# Shaping a nanobody against a GntR-type helix-turn-helix protein

An aspartate on a helix of the target offered a carboxylate to both the CDR2 and CDR3 loops of the starting nanobody. The target was an HTH gntR-type domain-containing protein from Mycoplasmatota, possibly represented here by just one domain. All structures and binding outcomes below were computed rather than measured.

Target sequence: MRIKSHIEHLIHAGAFLEGEALPSVRKIALDMGVNPNTVMKSYQSLERDGLIEIIPKKGAFVKSFQSINHPKLKELDSIINQLKLDYSSDDIIKYIQSLLGGNKK

Starting nanobody: QVQLVESGGGLVQAGGSLRLSCAASGYTLSNYDVGWFRQAPGKEREGVAAMYISEGLTLYADSVKGRFTISRDKGKNTVYLQMDSLKPEDTATYYCAASRGKSLRSSGAQWGQGTQVTVSS

Backbone model:
């Protein structure tokens, strides 16, 4: 539903830090007057897409990019480590931010 | 006596805009979840918008999504509801609410006395 796409957009826009909690299913359902199953289905869809992790009895949390462990991320790690030999971390960060379209705060 | 005070309600033509304000008396709402609710005559009070401060998440009822925007000032003691593209079915008394950690509908939540919004066709 609309909750899924809204949270997905925010995650992709960088509005959440790694490991940040989402509000509980019950709290949203009570506040907004919606069925808890609808909120849970949205969270389960986000988890299926790899954007969050639902930990029973603890809550729903935004996944870190590294917890996905993609082969391209390992290649990126190697490249970043090599660049750090010649460039400061700040310079590398600026470069990556310019590549990503300036989504910096 | 009064800890949250809404203002900015009134009569407006369909398609128009209003901005509601909710001021916390004498302190900031920096650690509070905040929300707007509305109640039309003979109807149950319904959630319109919520801002979950710890999670940094804002949610809207489907009936108002894309038309209403909840926000708060940098001092975090005033909450706003910008209402655009108003329809007659938006006519209601609007209440702001604030709560720390629990649901905005919980017994510990704080509520204003409400402000009337009337949208004429």
């Amino acid at each position: 539903m609309r909750i899924k796409s809204h949270i997905e957009h925010l995650i992709h826009a960088g509005a959440f830090l790694e490991g940040e909690a989402l509000p509980s299913v019950r709290k949203i359902a009570l506040d907004m007057g919606v069925n808890p199953n609808t909120v849970m289905k949205s969270y389960q869809s986000l988890e299926r897409d790899g954007l969050i992790e639902i930990i029973p009895k603890k809550g729903a949390f935004v996944k870190s990019f590294q917890s996905i462990n993609h082969p391209k991320l390992k290649e990126l790690d190697s490249i970043i480590n090599q660049l750090k030999l010649d460039y400061s971390s700040d310079d590398i960060i600026k470069y990556i931010q310019s590549l990503l379209g300036g989504n910096k705060k | 006596q009064v800890q949250l005070v809404e203002s900015g309600g009134g009569l407006v033509q369909a398609g128009g805009s209003l901005r509601l304000s909710c001021a916390a008396s004498g302190y900031t709402l920096s650690n509070y979840d905040v929300g707007w609710f509305r109640q039309a005559p003979g109807k149950e009070r319904e959630g319109v918008a919520a801002m979950y401060i710890s999670e940094g998440l804002t949610l809207y009822a489907d009936s108002v999504k894309g038309r209403f925007t909840i926000s708060r000032d940098k001092g975090k003691n005033t909450v706003y509801l910008q209402m655009d593209s108003l329809k007659p079915e938006d006519t209601a008394t609007y209440y702001c609410a604030a709560s720390r950690g629990k649901s905005l509908r919980s017994s510990g939540a704080q509520w204003g006395q409400g402000t009337q919004v009337t949208v004429s066709s």

Residues are numbered sequentially along each chain, not by an antibody scheme. That aspartate, the target's Asp31, hydrogen-bonded to the binder's Tyr52, Ser103 and Leu104, while the target's Lys27 formed a salt bridge with the binder's Asp33. CDR2 also covered the target's nonpolar Ile7, Leu22, Pro23 and Ile28. Each mutant was built on and compared with the current lead, the best design so far.

## The CDR2 and CDR3 contacts

The first mutant carried Leu57Ile in CDR2, and the predicted effect was negative. Leu57 had rested against the target's Ile7 and Pro23, whereas the mutant could not be placed reliably. Isoleucine is similarly hydrophobic but branches closer to the backbone, a shape that may have fitted poorly in this setting.

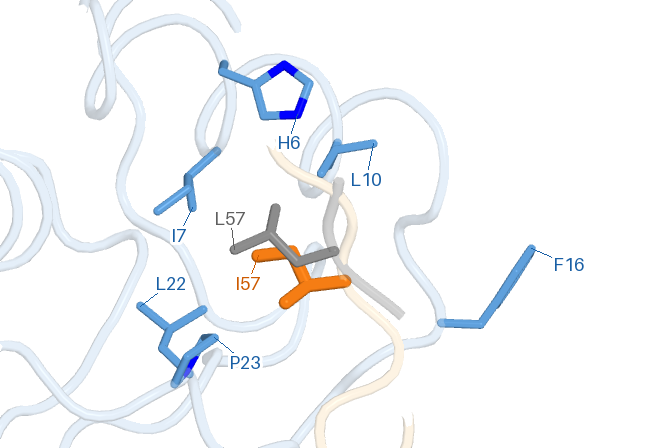
Leu57Ile near the target's Ile7 and Pro23, with the old side chain gray, the new one orange and target residues blue. These views use one predicted model apiece and draw its polar contacts as dashes; the description keeps to bonds found in a majority of the models.

Ser103Gly, in CDR3, had a negative predicted effect. The serine had touched the target's Leu30 and hydrogen-bonded to its Asp31. The mutant's position was uncertain, but glycine lacks a hydroxyl to offer the carboxylate and may also have loosened the loop.

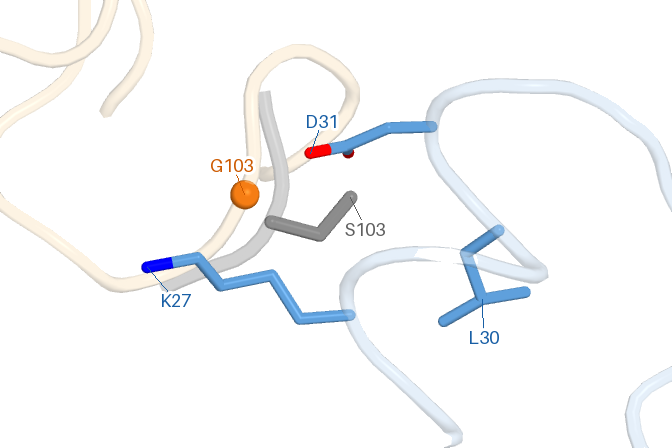
Ser103Gly beside the target's Lys27, Leu30 and Asp31.

For Arg105Leu, the predicted effect was negative. Arg105 had hydrogen-bonded to the backbone of the target's Leu30, which a leucine side chain cannot do. That loss may have mattered in this design, though no dependable model of the mutant complex emerged.

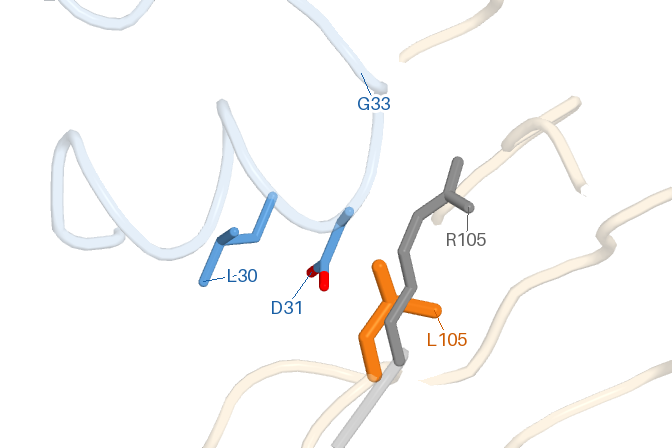
Arg105Leu near the target's Leu30 and Asp31.

Back in CDR2, Glu55Asp gave a negative predicted effect. The glutamate had lain against the target's Leu22 and Pro23, and the mutant found no clear binding arrangement. Aspartate holds the same charge on a shorter stem, perhaps leaving less hydrocarbon to meet these nonpolar residues.

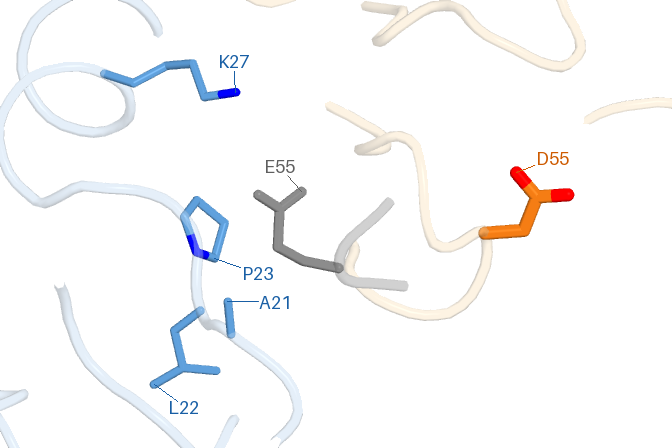
Glu55Asp laid onto the earlier design's pose, near the target's Leu22 and Pro23.

The predicted effect of Thr58Ser was negative, so the starting design remained the current lead. Thr58 had bonded to the target's His6 through its backbone, which serine shares. That contact does not explain the result, and the mutant's placement was unresolved.

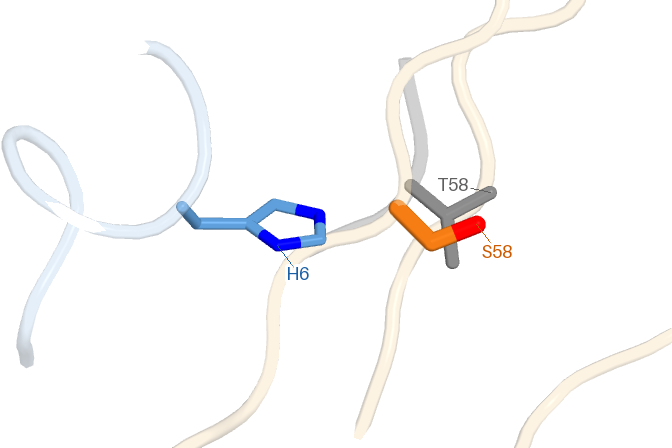
Thr58Ser beside the target's His6.

## The target's loop around Glu20

Glu55Gly had a strongly positive predicted effect and became the current lead. In place of the glutamate's contacts with the target's Leu22 and Pro23, the backbone of Gly55 hydrogen-bonded to the target's Glu20. The binder's neighboring Ser54 gained hydrogen bonds to Glu20 and the Ala21 backbone, along with contact with Pro23. Removing the side chain probably let CDR2 settle closer, and may have relieved repulsion from Glu20, which aspartate would have preserved.

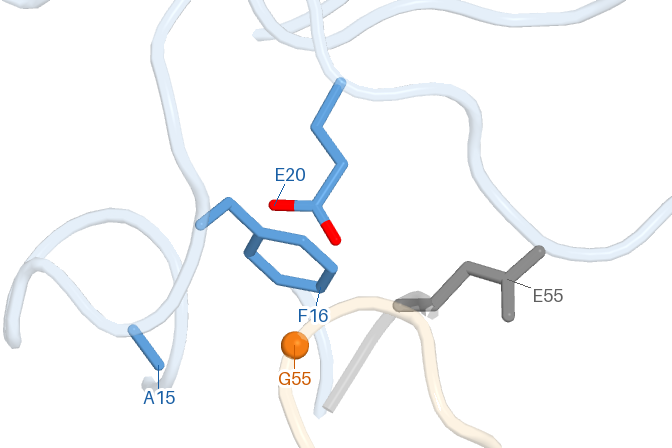
Glu55Gly, with the old binder laid onto the new pose, near the target's Ala15, Phe16 and Glu20.

## The helix bearing Lys27 and Asp31

The next mutant combined Asp33Glu, Gly101Ser and Arg105Pro, with a strongly negative predicted effect. In the current lead, the binder's Asp33 had paired with the target's Lys27, Gly101 had grazed that lysine, and Arg105 had contacted and hydrogen-bonded to Leu30. No trustworthy complex was obtained. A displaced carboxylate, a crowded loop or a proline-constrained backbone could each have contributed.

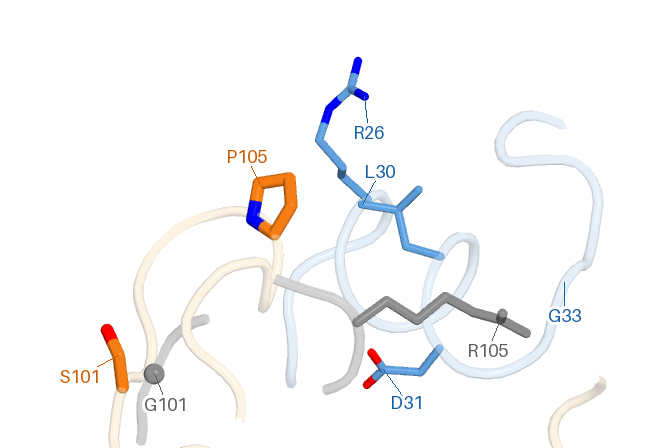
Arg105Pro and Gly101Ser laid onto the earlier design's pose, near the target's Arg26, Leu30 and Asp31.

With Leu104Tyr, the predicted effect was strongly negative. Leu104 had leaned on the target's Asp31 and bonded to it through the backbone. The mutant could not be positioned with confidence, but a bulky ring might have disturbed the approach that this bond required.

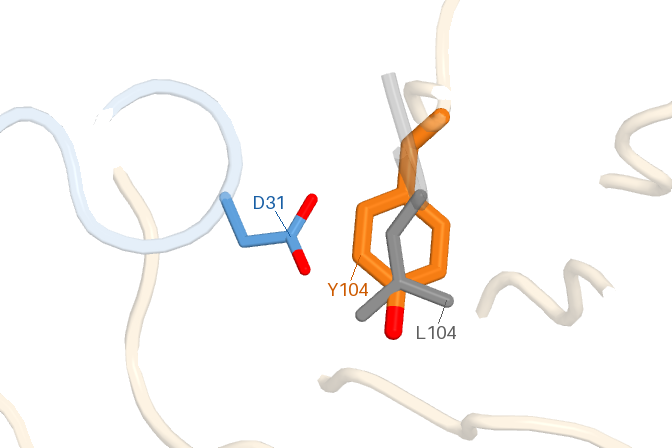
Leu104Tyr laid onto the earlier design's pose, beside the target's Asp31.

## CDR2 across the nonpolar patch

Gly55His produced a strongly negative predicted effect. The glycine backbone had bonded to the target's Glu20, while the histidine mutant had no well-defined placement. The ring may have been too large for that close approach, or the turn may have needed backbone angles that favor glycine.

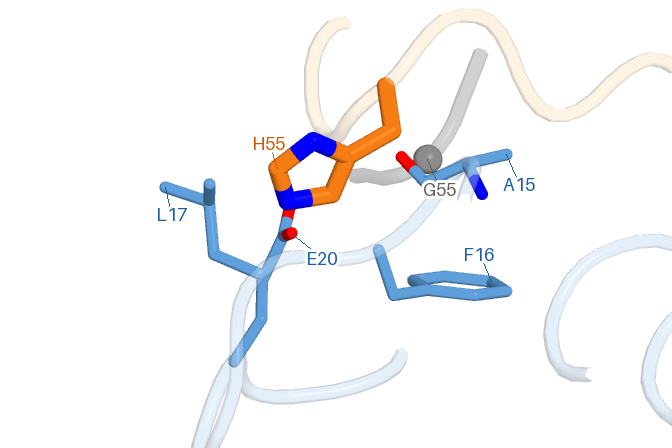
Gly55His laid onto the earlier design's pose, near the target's Ala15, Phe16 and Glu20.

The predicted effect of Tyr52Phe was strongly negative. Tyr52 had covered the target's Pro23, Lys27, Ile28 and Asp31, and hydrogen-bonded to Asp31. Although the mutant's arrangement was uncertain, phenylalanine differs only in lacking the hydroxyl, which points to that hydrogen bond as an important anchor.

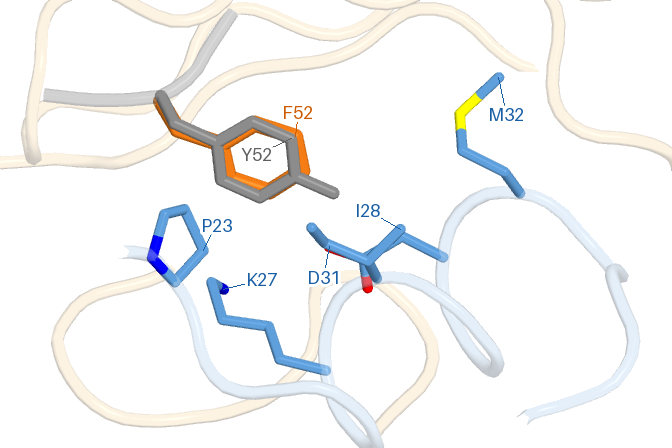
Tyr52Phe laid onto the earlier design's pose, among the target's Pro23, Lys27, Ile28 and Asp31.

Leu57Ile, now made alongside Gly55, had a positive predicted effect and joined the current lead. Leucine had contacted the target's His6, Ile7, Leu10 and Pro23. Isoleucine exchanged His6 for Phe16, making its partners wholly nonpolar, while the binder's Tyr52 lost its packing against Asp31. The same replacement had fared worse in the starting design, so its benefit probably depended on how Gly55 had seated the loop.

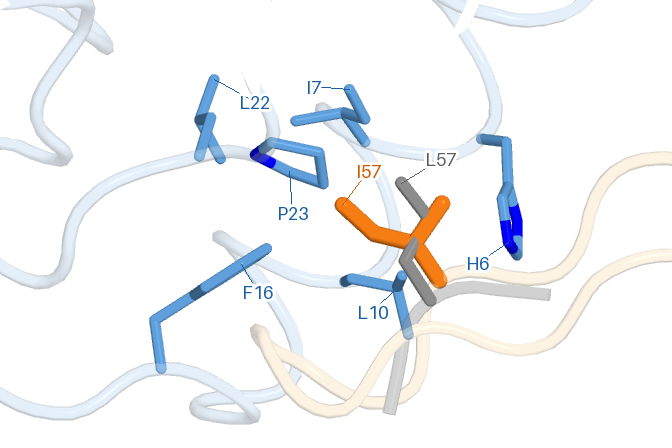
Leu57Ile among the target's His6, Ile7, Leu10, Phe16 and Pro23.

## Where CDR2 and CDR3 flank the helix

Together, Leu59Pro, Ser103Ala and Leu104Pro had a strongly negative predicted effect. Leu59 had nestled against the target's Ile28 and Met32, while Ser103 and the Leu104 backbone had bonded to its Asp31. Alanine has no hydroxyl and proline no backbone NH, so both bonds were at risk. The complex was not reliably modelled, and no single replacement could be blamed.

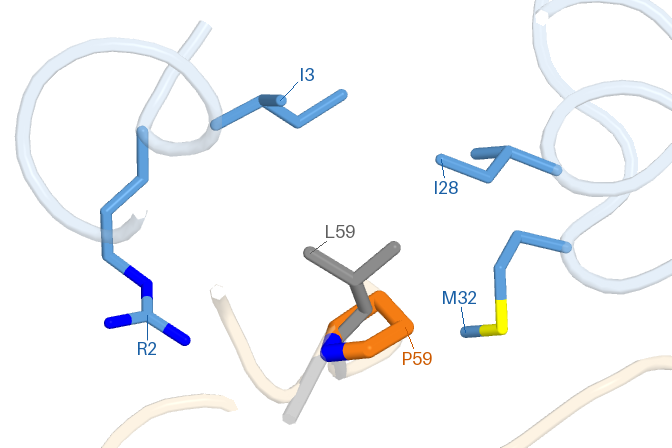
Leu59Pro laid onto the earlier design's pose, near the target's Ile3, Ile28 and Met32.

For Ser54Pro, Leu59Ile and Lys102Asp combined, the predicted effect was positive, and all three entered the current lead. Pro54 gave up serine's hydrogen bonds and Pro23 contact to lie against the target's Phe16 and Glu20. Ile59 kept Ile28 and Met32 and also reached the target's Ile3. Asp102 only brushed the target's Lys27, and the backbone hydrogen bond to that residue passed from the binder's Lys102 to Gly101.

Elsewhere in the binder, Ala50 met the target's Met32, Arg105 gained a bond to the Asp31 backbone, and Ser103 lost contact with Leu30. Broader nonpolar coverage or a stiffer CDR2 turn might have helped, but the replacements were not tested separately.

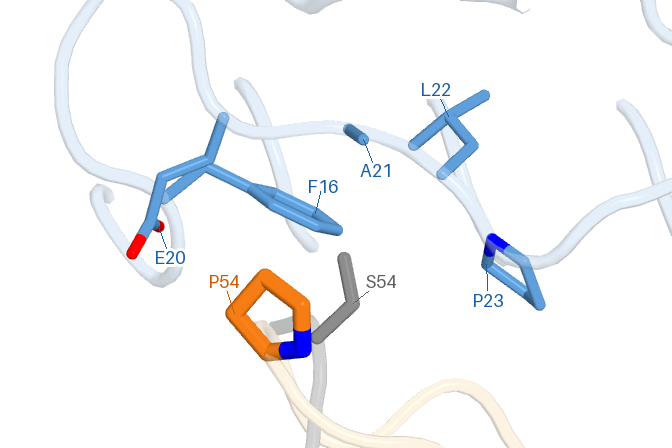
Ser54Pro beside the target's Phe16, Glu20, Ala21 and Pro23.

## CDR2 beside Phe16 and Ile28

Gly55Phe had a strongly negative predicted effect. By now, the glycine only skimmed the target's Leu10, Ala15 and Phe16. Phenylalanine contacted the target's Phe16, Glu20, Leu22 and Val62, and the binder's Ile57 gained His6, but Pro54 lost Phe16. As with histidine, a ring may have distorted the turn, here at a cost that the new contacts did not repay.

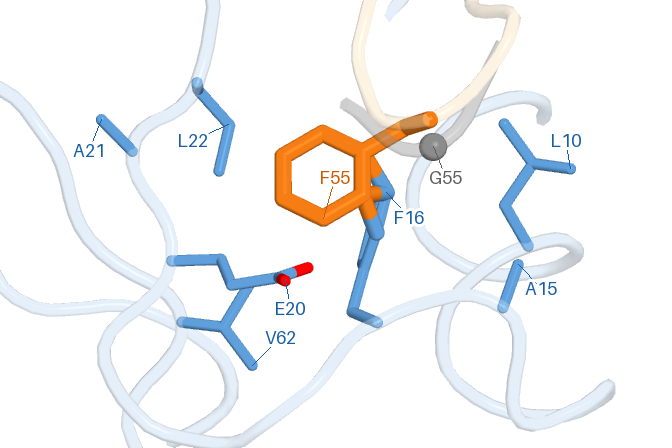
Gly55Phe among the target's Phe16, Glu20, Leu22 and Val62.

A mutant bearing Asp33Ser, Gly55Phe and Ile59Asn gave a strongly negative predicted effect, and its placement was unclear. Serine could not keep the salt bridge to the target's Lys27, and asparagine put a polar amide where isoleucine had met Ile3, Ile28 and Met32. Because Gly55Phe alone had been damaging, the cost of the other two remained unknown.

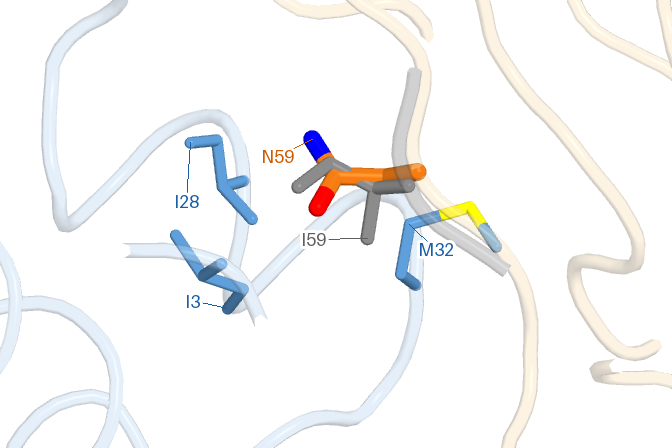
Ile59Asn laid onto the earlier design's pose, near the target's Ile3, Ile28 and Met32.

The predicted effect of Ile57Pro was strongly negative. Isoleucine had spanned the target's Ile7, Leu10, Phe16 and Pro23, whereas the mutant yielded no convincing complex. Proline probably lacked the reach for this patch and may have bent the backbone beside the binder's Thr58.

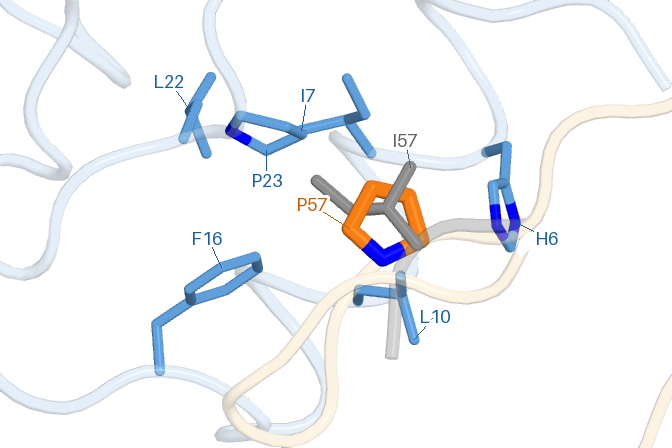
Ile57Pro laid onto the earlier design's pose, near the target's Ile7, Leu10, Phe16 and Pro23.

## CDR3 beside Leu30

When Arg105Leu was made in the current lead, the predicted effect was essentially neutral, and it was not kept. Arginine had touched the target's Asp31 and bonded to the backbones of Leu30 and Asp31, while leucine made only glancing contact with them. Since this replacement had hurt the starting design, the remodelled interface may have become less dependent on those bonds.

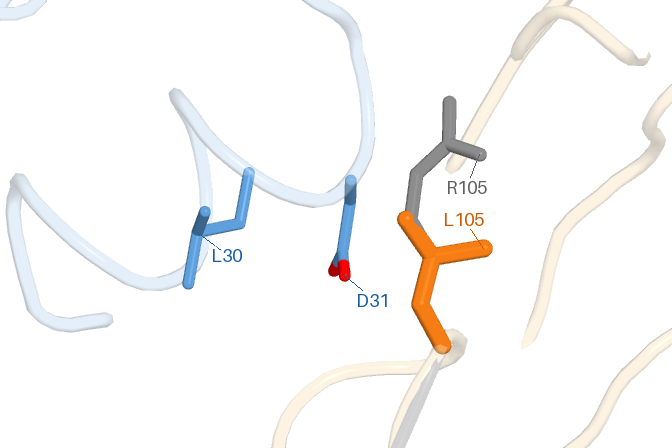
Arg105Leu beside the target's Leu30 and Asp31.

## The whole interface

The best design carried Ser54Pro, Glu55Gly, Leu57Ile, Leu59Ile and Lys102Asp. It was predicted to bind far better than the starting nanobody, with a confidently modelled interface.

Final nanobody: QVQLVESGGGLVQAGGSLRLSCAASGYTLSNYDVGWFRQAPGKEREGVAAMYIPGGITIYADSVKGRFTISRDKGKNTVYLQMDSLKPEDTATYYCAASRGDSLRSSGAQWGQGTQVTVSS

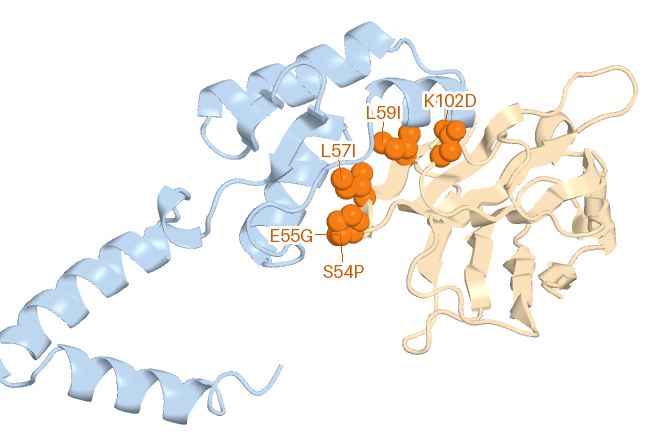
The final complex, with the target pale blue, the binder pale orange and side chains that differ from the start as orange spheres.

Against this target, the predictions favored polar anchors beside a closely fitted hydrophobic surface. The target's Asp31 was best served by hydroxyls on the binder's Tyr52 and Ser103 and by the backbone of Leu104. Its Lys27 paired with the binder's Asp33, although that salt bridge was never tested alone. Its His6 hydrogen-bonded to Thr58, where serine had been a poorer choice in the starting design. The binder's Arg105 added hydrogen bonds but was replaceable by leucine in the final setting.

On the nonpolar side, the predictions favored glycine at binder position 55 and, with that in place, isoleucine at 57 against the target's Ile7, Leu10, Phe16 and Pro23. Ile59, facing the target's Ile3, Ile28 and Met32, was supported only in combination with Pro54 and Asp102. The predictions argued against acidic or aromatic side chains at binder position 55, proline at 57, tyrosine at 104, and removal of either hydroxyl directed at the target's Asp31.